Binder variants against a bacterial DUF4062 domain-containing protein

The target is a bacterial DUF4062 domain-containing protein, or one domain of it: MQRVKLFKGLETEVEALEQQINVWVESEGAKIIQVTGNIATQSYNPAAKSGSSLQSNVAAASDVLIVVLYEKG

The starting design is a 79-residue minibinder: SREEADRTIAAIIDRFRDELAQISPQDASAVKALLRLMVRLVAKADLTPEEFARQIDNVRDQFAQRLQVARERYRRANQ

Computed backbone of the complex, before any changes:
Amino acid sequence: MQRVKLFKGLETEVEALEQQINVWVESEGAKIIQVTGNIATQSYNPAAKSGSSLQSNVAAASDVLIVVLYEKG
Amino acid sequence: SREEADRTIAAIIDRFRDELAQISPQDASAVKALLRLMVRLVAKADLTPEEFARQIDNVRDQFAQRLQVARERYRRANQ
């Protein structure tokens, strides 16, 4: 049966995320069918712009979302 | 193999080098990190050559789409 597993991590830590996914694949006995990835955009809505001090769109690490479609073997 | 994955990653990055130069360094780093992760996962999946090629096409298309979004964000921020 096809199943879905989601993983989330920081774009600066994708090597750790890869290891987490590989460990899961081995322990689950998963047969990967498809991998889909996305980066979460930072959506800051400054509450007010009359102040001018809300420039909080800093270069923080983005979240990476990985969706694995798999079968349990 | 890992070598095949790394070769594929390098080819995709080289193919889009002009687009990568037109986005912020942070966005370029992020989209490349996602590309490497996805290609390596696909390469480790026990896929037939046809399935592998289809998945790599999908990954490349997602990469191109992410570059388009990042370029629009960069262009607006430099307005």

All structures and outcomes described here are computed predictions that no measurement has verified.

The first candidate makes the replacement p.Leu34Phe in the binder's second helix, where leucine lies against the target's strand residues Gly37, Asn38 and Ile39. Binding is predicted to worsen relative to the starting design, which remains the reference. Phenylalanine keeps those contacts and reaches target Val64, but the binder shifts and its Arg2 loses a salt bridge to target Glu18. The ring is probably too bulky for the original fit.

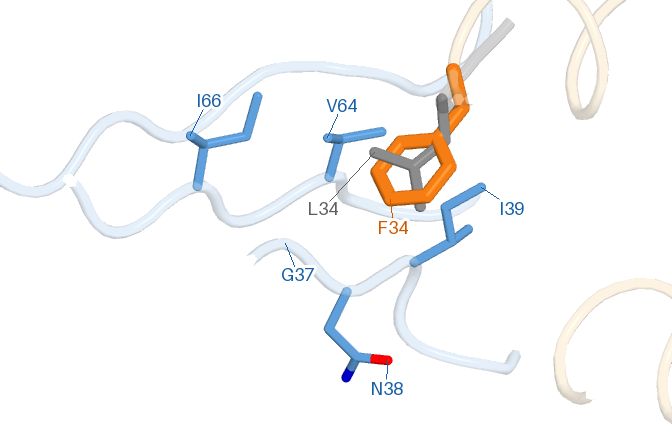
Close-up of p.Leu34Phe, with the old side chain gray, the new one orange, and target Gly37, Asn38, Ile39, Val64 and Ile66 blue. Dashes in these pictures mark polar contacts in a single prediction; some don't hold up in repeat predictions, and the text doesn't count them.

In the same helix, p.Val31Leu replaces a valine that rests on target Ile39. This variant brings a predicted gain in affinity and becomes the reference. Leucine only grazes Ile39, and binder Met38 loses contact with target Thr36 and Gly37, so the contacts do not explain the gain.

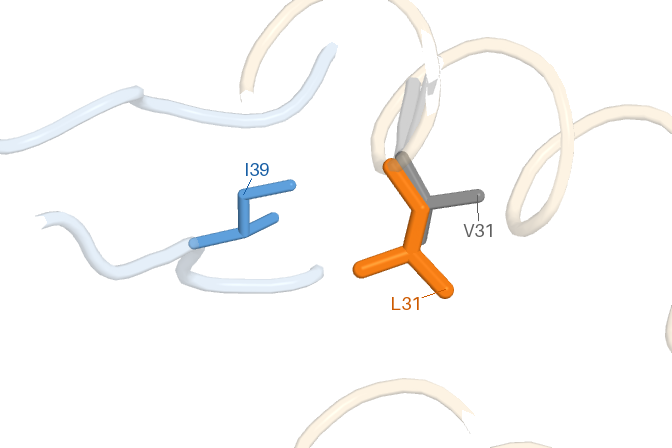
Replacement p.Val31Leu beside target Ile39.

In the third helix, p.Arg66Glu reverses the charge of a residue that touches and hydrogen-bonds to target Asn38. The computed verdict is detrimental. Glutamate still touches Asn38 but forms no hydrogen bond, and binder Gln62 loses the bond it makes in the reference to the backbone of target Val35. These losses seem to outweigh a new salt bridge between binder Arg40 and target Glu18.

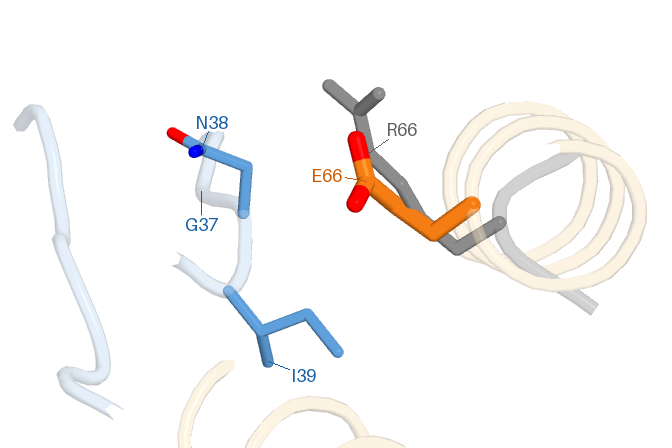
Replacement p.Arg66Glu with target Gly37, Asn38 and Ile39.

Candidate p.Leu41Tyr changes a second-helix leucine that contacts Ile21 in a target helix and Val35 in a target strand. As a variant of the reference, it is predicted to be a weaker binder. Tyrosine meets target Ile21 and Ile32 and hydrogen-bonds to Asn22 and the Glu18 backbone. However, binder Arg40 and Lys44 lose their packing against that target helix, suggesting that the ring is accommodated at its neighbors' expense.

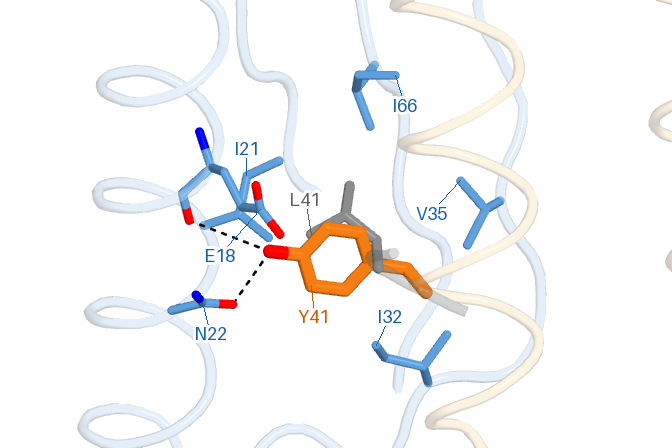
Replacement p.Leu41Tyr among target Glu18, Ile21, Asn22, Ile32 and Val35.

Replacement p.Leu31Met puts a longer, unbranched side chain where the binder's leucine brushes target Ile39. With it, the modelled binder appears to bind less tightly. Methionine makes fuller contact with Ile39, and binder Met38 regains target Thr36 and Gly37, but binder Gln62 loses its hydrogen bond to target Val35. That loss, or the cost of ordering a flexible side chain, may be responsible.

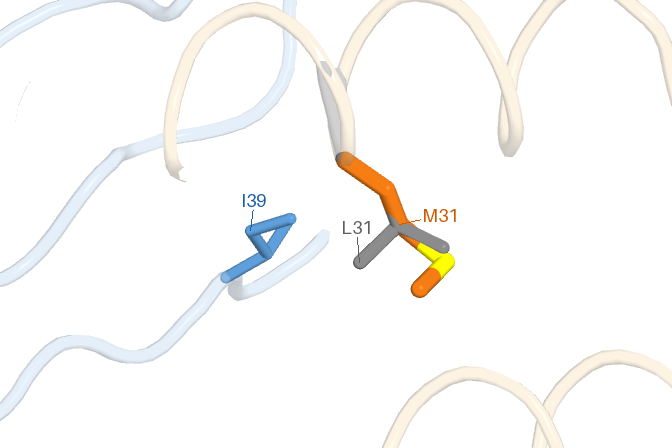
Replacement p.Leu31Met beside target Ile39.

Candidate p.Leu31Ile exchanges the same leucine, with its light touch on target Ile39, for an isomer that branches nearer the backbone. Given this replacement, the binder is expected to bind worse. Isoleucine settles against Ile39 and binder Arg66 gains a hydrogen bond to the target's Gly37 backbone, yet binder Gln62 again lets go of target Val35. Side-chain shape here may affect how the rest of the binder sits.

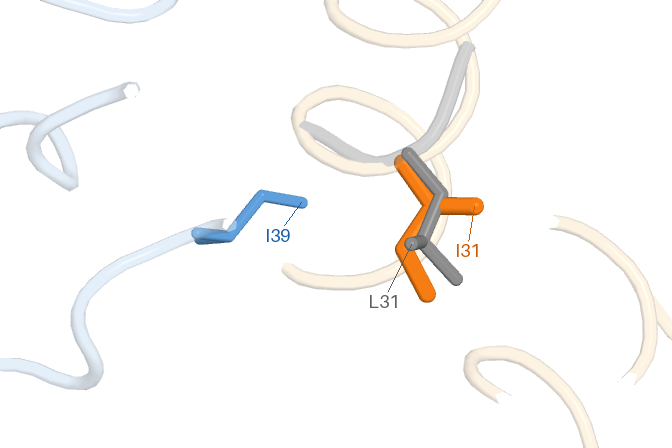
Replacement p.Leu31Ile next to target Ile39.

In the third helix, p.Gln62Trp replaces a glutamine that lies over target Thr36 and hydrogen-bonds to the backbone of Val35 and Gly37 on either side. Binding is predicted to worsen greatly. No reliable bound arrangement emerges, so there are no new contacts to interpret. A large indole probably cannot fit here or reproduce the bonds of an amide, which is both donor and acceptor.

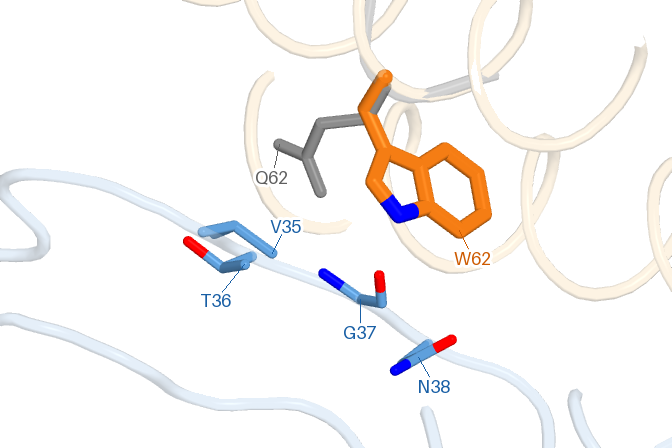
Replacement p.Gln62Trp laid onto the reference's pose, with target Val35, Thr36, Gly37 and Asn38.

Candidate p.Leu34Lys introduces a positive charge at the binder leucine that covers target Gly37, Asn38 and Ile39. The result is a large predicted loss of affinity. The binder shifts, and lysine makes only glancing contact with target Val14, Asn38 and Val64. This largely nonpolar patch probably offers little compensation for stripping water from a charged group.

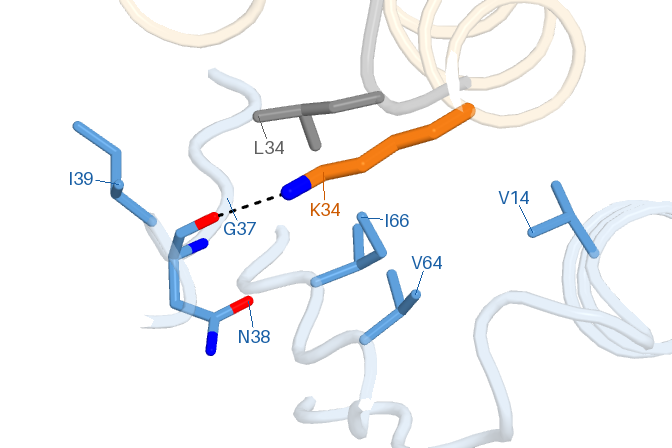
Replacement p.Leu34Lys with target Val14, Gly37, Asn38, Ile39 and Val64.

Replacement p.Leu41Phe puts a nonpolar ring where the binder's leucine spans target Ile21 and Val35. The computed verdict is strongly detrimental. Phenylalanine keeps both contacts and adds target Val25, Ile32 and Val68, while binder Ala33 parts from target Val14. As with tyrosine, bulk may disturb the fit, though the contacts do not account for so large a penalty.

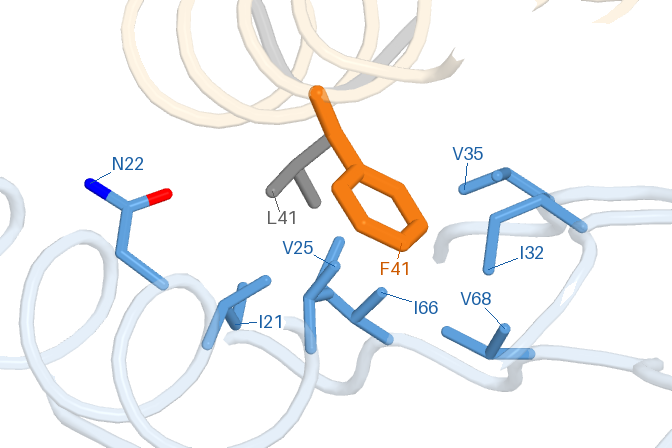
Replacement p.Leu41Phe among target Ile21, Val25, Ile32, Val35 and Val68.

In the third helix, p.Gln55Leu replaces a glutamine that touches target Gln34 and hydrogen-bonds to the Ile33 backbone. This variant is predicted to be about as effective a binder as the reference, and it is not carried forward. Leucine merely skims the target strand from Ile32 to Val35, while binder Ser29 gains a hydrogen bond to target Glu11. Either the glutamine's bond contributes little or changes elsewhere offset its loss.

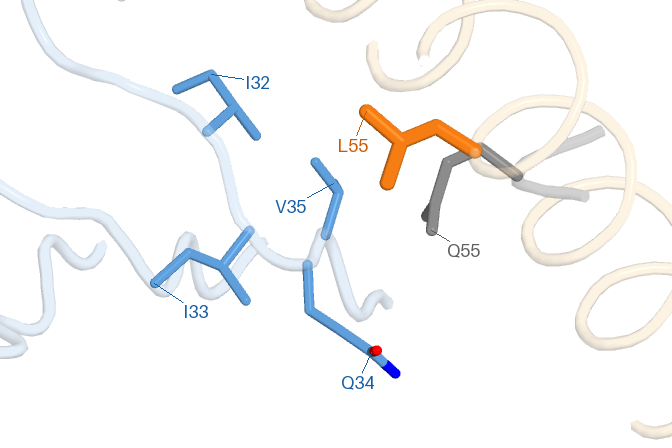
Replacement p.Gln55Leu along target Ile32, Ile33, Gln34 and Val35.

Candidate p.Leu47Phe alters the loop between the binder's second and third helices, where leucine scarcely reaches target Ile32. With it, the modelled binder appears to bind more tightly, and this design, carrying Leu31 and Phe47, becomes the reference. The ring rests against Ile32, plausibly filling space that leucine leaves open. Binder Ser29 and Arg66 also gain hydrogen bonds to target Glu11 and the Gly37 backbone, respectively, although binder Leu41 and Val42 lose contact with target Val35.

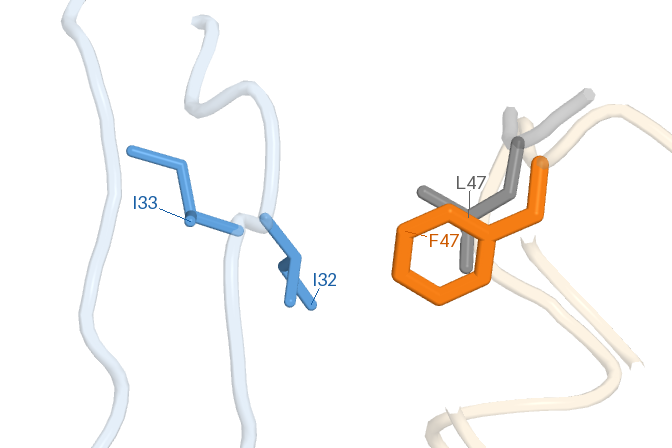
Replacement p.Leu47Phe beside target Ile32 and Ile33.

In the second helix, p.Leu37Phe enlarges a leucine seated against target Leu17, Glu18 and Ile66. Given this replacement, the binder is expected to bind far worse. Phenylalanine keeps Leu17 and Ile66 but trades Glu18 for target Val14 and Val64, and the salt bridge to Glu18 passes from binder Arg2 to Arg40. The space between the target's helix and strands seems better matched to leucine than to a rigid ring.

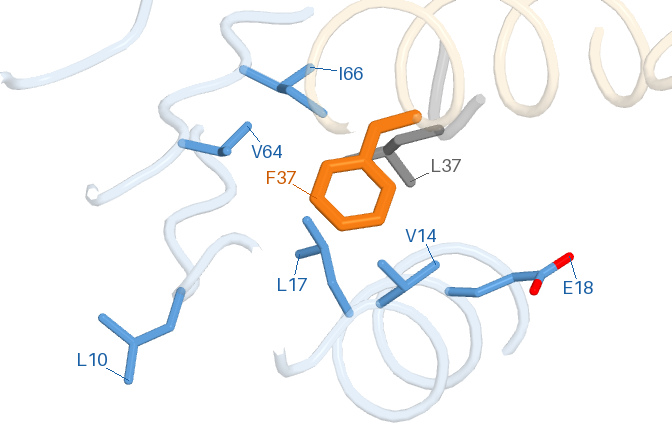
Replacement p.Leu37Phe among target Val14, Leu17, Glu18, Val64 and Ile66.

Replacement p.Ala45Phe adds a ring to the binder's loop at an alanine that contacts target Ile32. Binding is predicted to worsen. Phenylalanine retains Ile32 and reaches target Val25 and Val35, but binder Ala30, at the far end of the second helix, loses target Glu11. The added bulk may alter how that helix lies.

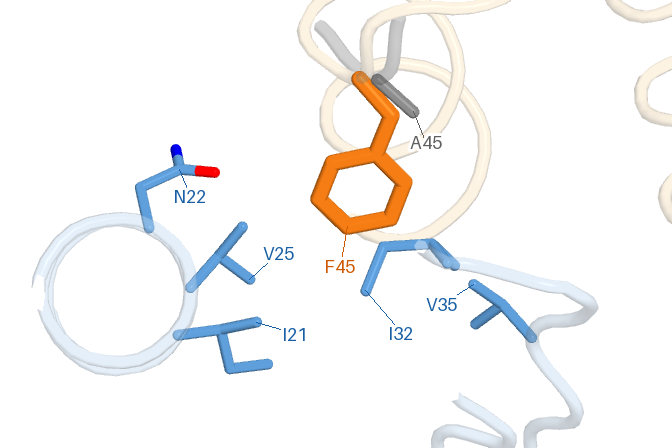
Replacement p.Ala45Phe with target Ile21, Asn22, Val25, Ile32 and Val35.

Candidate p.Met38Val shortens a second-helix residue that leans on target Val35. The variant shows a predicted loss of affinity. Valine preserves that contact, but hydrogen bonds disappear between binder Ser29 and target Glu11 and between binder Gln62 and target Val35. A slender, flexible methionine probably fits against the strand better than valine, whose branching is also less favorable in a helix.

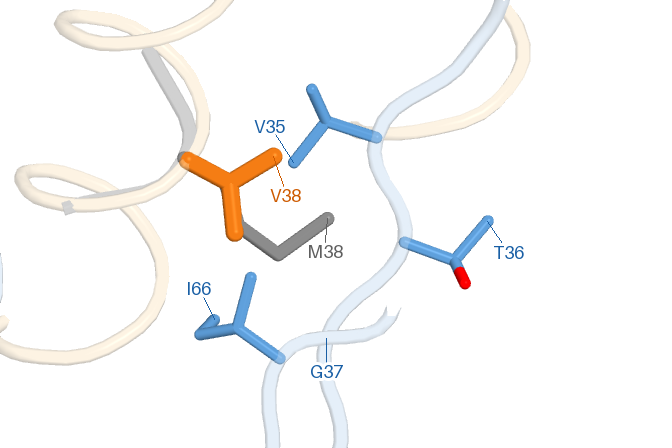
Replacement p.Met38Val with target Val35, Thr36, Gly37 and Ile66.

Replacement p.Leu31Ala trims a binder leucine that, in the current reference, sits against target Ile39. The computed verdict is detrimental. Alanine hardly reaches Ile39, and binder Gln62 loses its backbone hydrogen bonds and its contact with target Thr36. Since alanine favors helices, leucine's advantage here probably involves size and shape rather than helix stability alone.

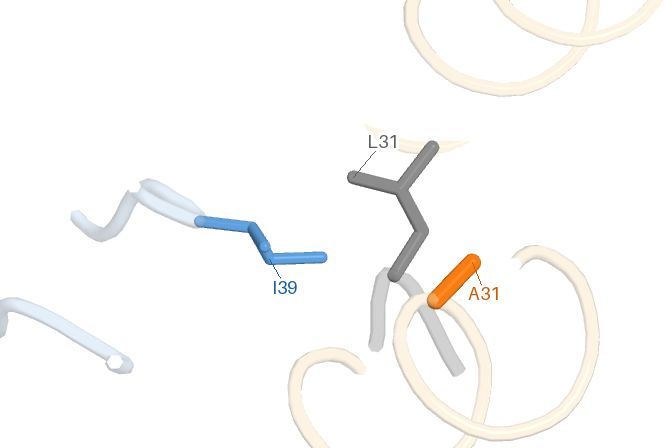
Replacement p.Leu31Ala beside target Ile39.

Candidate p.Met38Tyr places an aromatic side chain where the binder's methionine meets target Val35. As a variant of the reference, it is predicted to be a much weaker binder. The complex cannot be modelled with confidence, so any explanation is tentative. The second helix may run too close to the target strand to admit a ring here.

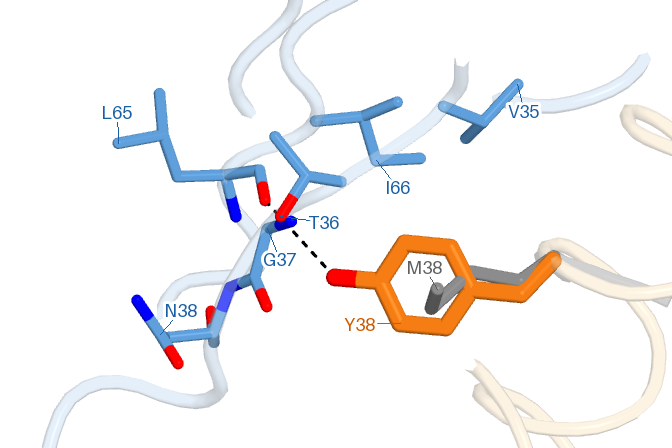
Replacement p.Met38Tyr with target Val35, Thr36, Gly37, Asn38, Leu65 and Ile66.

Replacement p.Leu34Ala leaves a methyl group in place of the binder leucine lying across target Gly37, Asn38 and Ile39. With it, the modelled binder appears to bind far less tightly. Alanine has only marginal contact with target Asn38, Ile39, Val64 and Ile66, and binder Ser29 and Arg66 lose their bonds to target Glu11 and Gly37. It likely leaves a hydrophobic space unfilled.

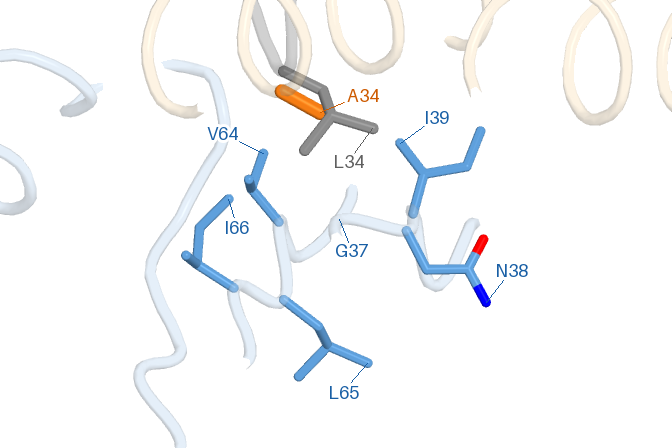
Replacement p.Leu34Ala with target Gly37, Asn38, Ile39, Val64 and Ile66.

At the end of the second helix, p.Lys44Leu replaces a lysine that lies against target Asn22. Given this replacement, the binder is expected to bind worse. Leucine contacts target Val25 instead, and binder Ala33 loses target Glu11. Lysine's long chain and charged tip may be better suited to the polar surface around Asn22.

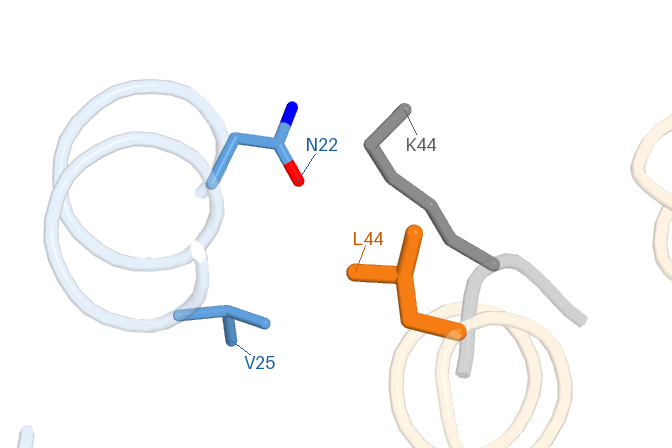
Replacement p.Lys44Leu beside target Asn22 and Val25.

Candidate p.Leu34Gln substitutes a polar side chain of similar size for the binder leucine on target Gly37, Asn38 and Ile39. Binding is predicted to worsen sharply. Glutamine touches target Gly37, Asn38 and Val64 and hydrogen-bonds to the backbone of Asn38 and Leu65, but both it and binder Ala30 lose target Ile39. The new bonds probably fail to repay the cost of burying an amide and giving up nonpolar contact.

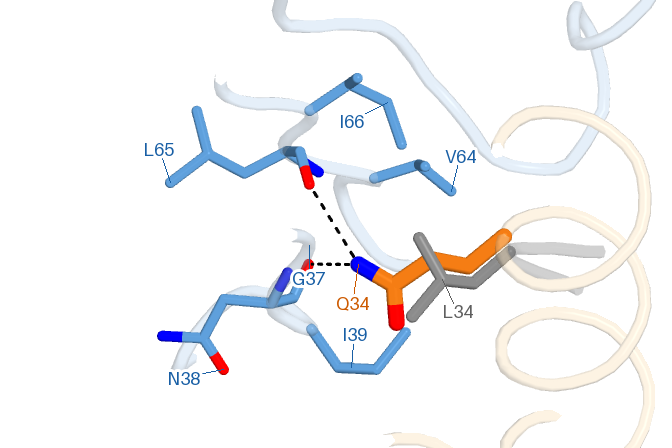
Replacement p.Leu34Gln with target Gly37, Asn38, Ile39, Val64 and Leu65.

The best design of the series carries p.Val31Leu and p.Leu47Phe, has a confidently modelled interface, and is predicted to bind far better than the start: SREEADRTIAAIIDRFRDELAQISPQDASALKALLRLMVRLVAKADFTPEEFARQIDNVRDQFAQRLQVARERYRRANQ

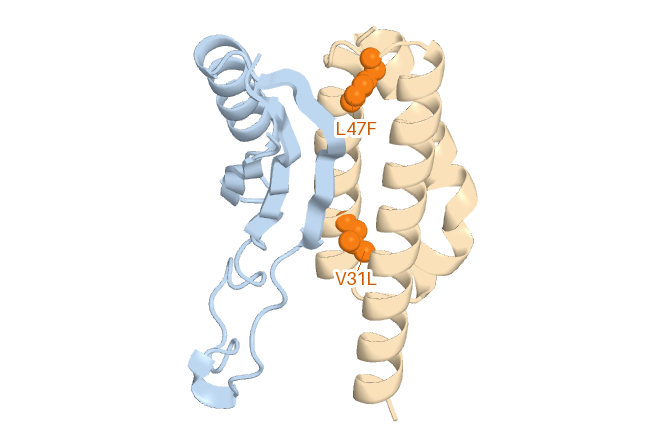
The whole final complex, with the target pale blue, the binder pale orange, and the changed side chains Leu31 and Phe47 as orange spheres.

The predictions favor a binder whose second helix lays medium-sized, nonaromatic hydrophobic side chains across the target's helix and strands. Binder Leu34 covers target Gly37 to Ile39, and larger, smaller, polar and charged replacements all fare worse. Binder Leu37 meets target Leu17, Glu18 and Ile66, Met38 meets target Val35, and Leu41 meets target Ile21. On either side of this core, the predictions prefer leucine at binder position 31, by target Ile39, and phenylalanine at loop position 47, on target Ile32, with position 45 kept small.

Among polar residues, they favor binder Gln62 bonding to the target backbone at Val35 and Gly37, Arg66 bonding to target Gly37 and Asn38, and Lys44 beside target Asn22. Binder position 55 accepts glutamine or leucine about equally. The predictions disfavor rings at binder positions 34, 37, 38, 41, 45 and 62, shortening at 31, 34 or 38, polarity at 34, and glutamate at 66. Extra contacts at a single position are a poor guide to predicted affinity on this target, since they often come with losses elsewhere along the interface.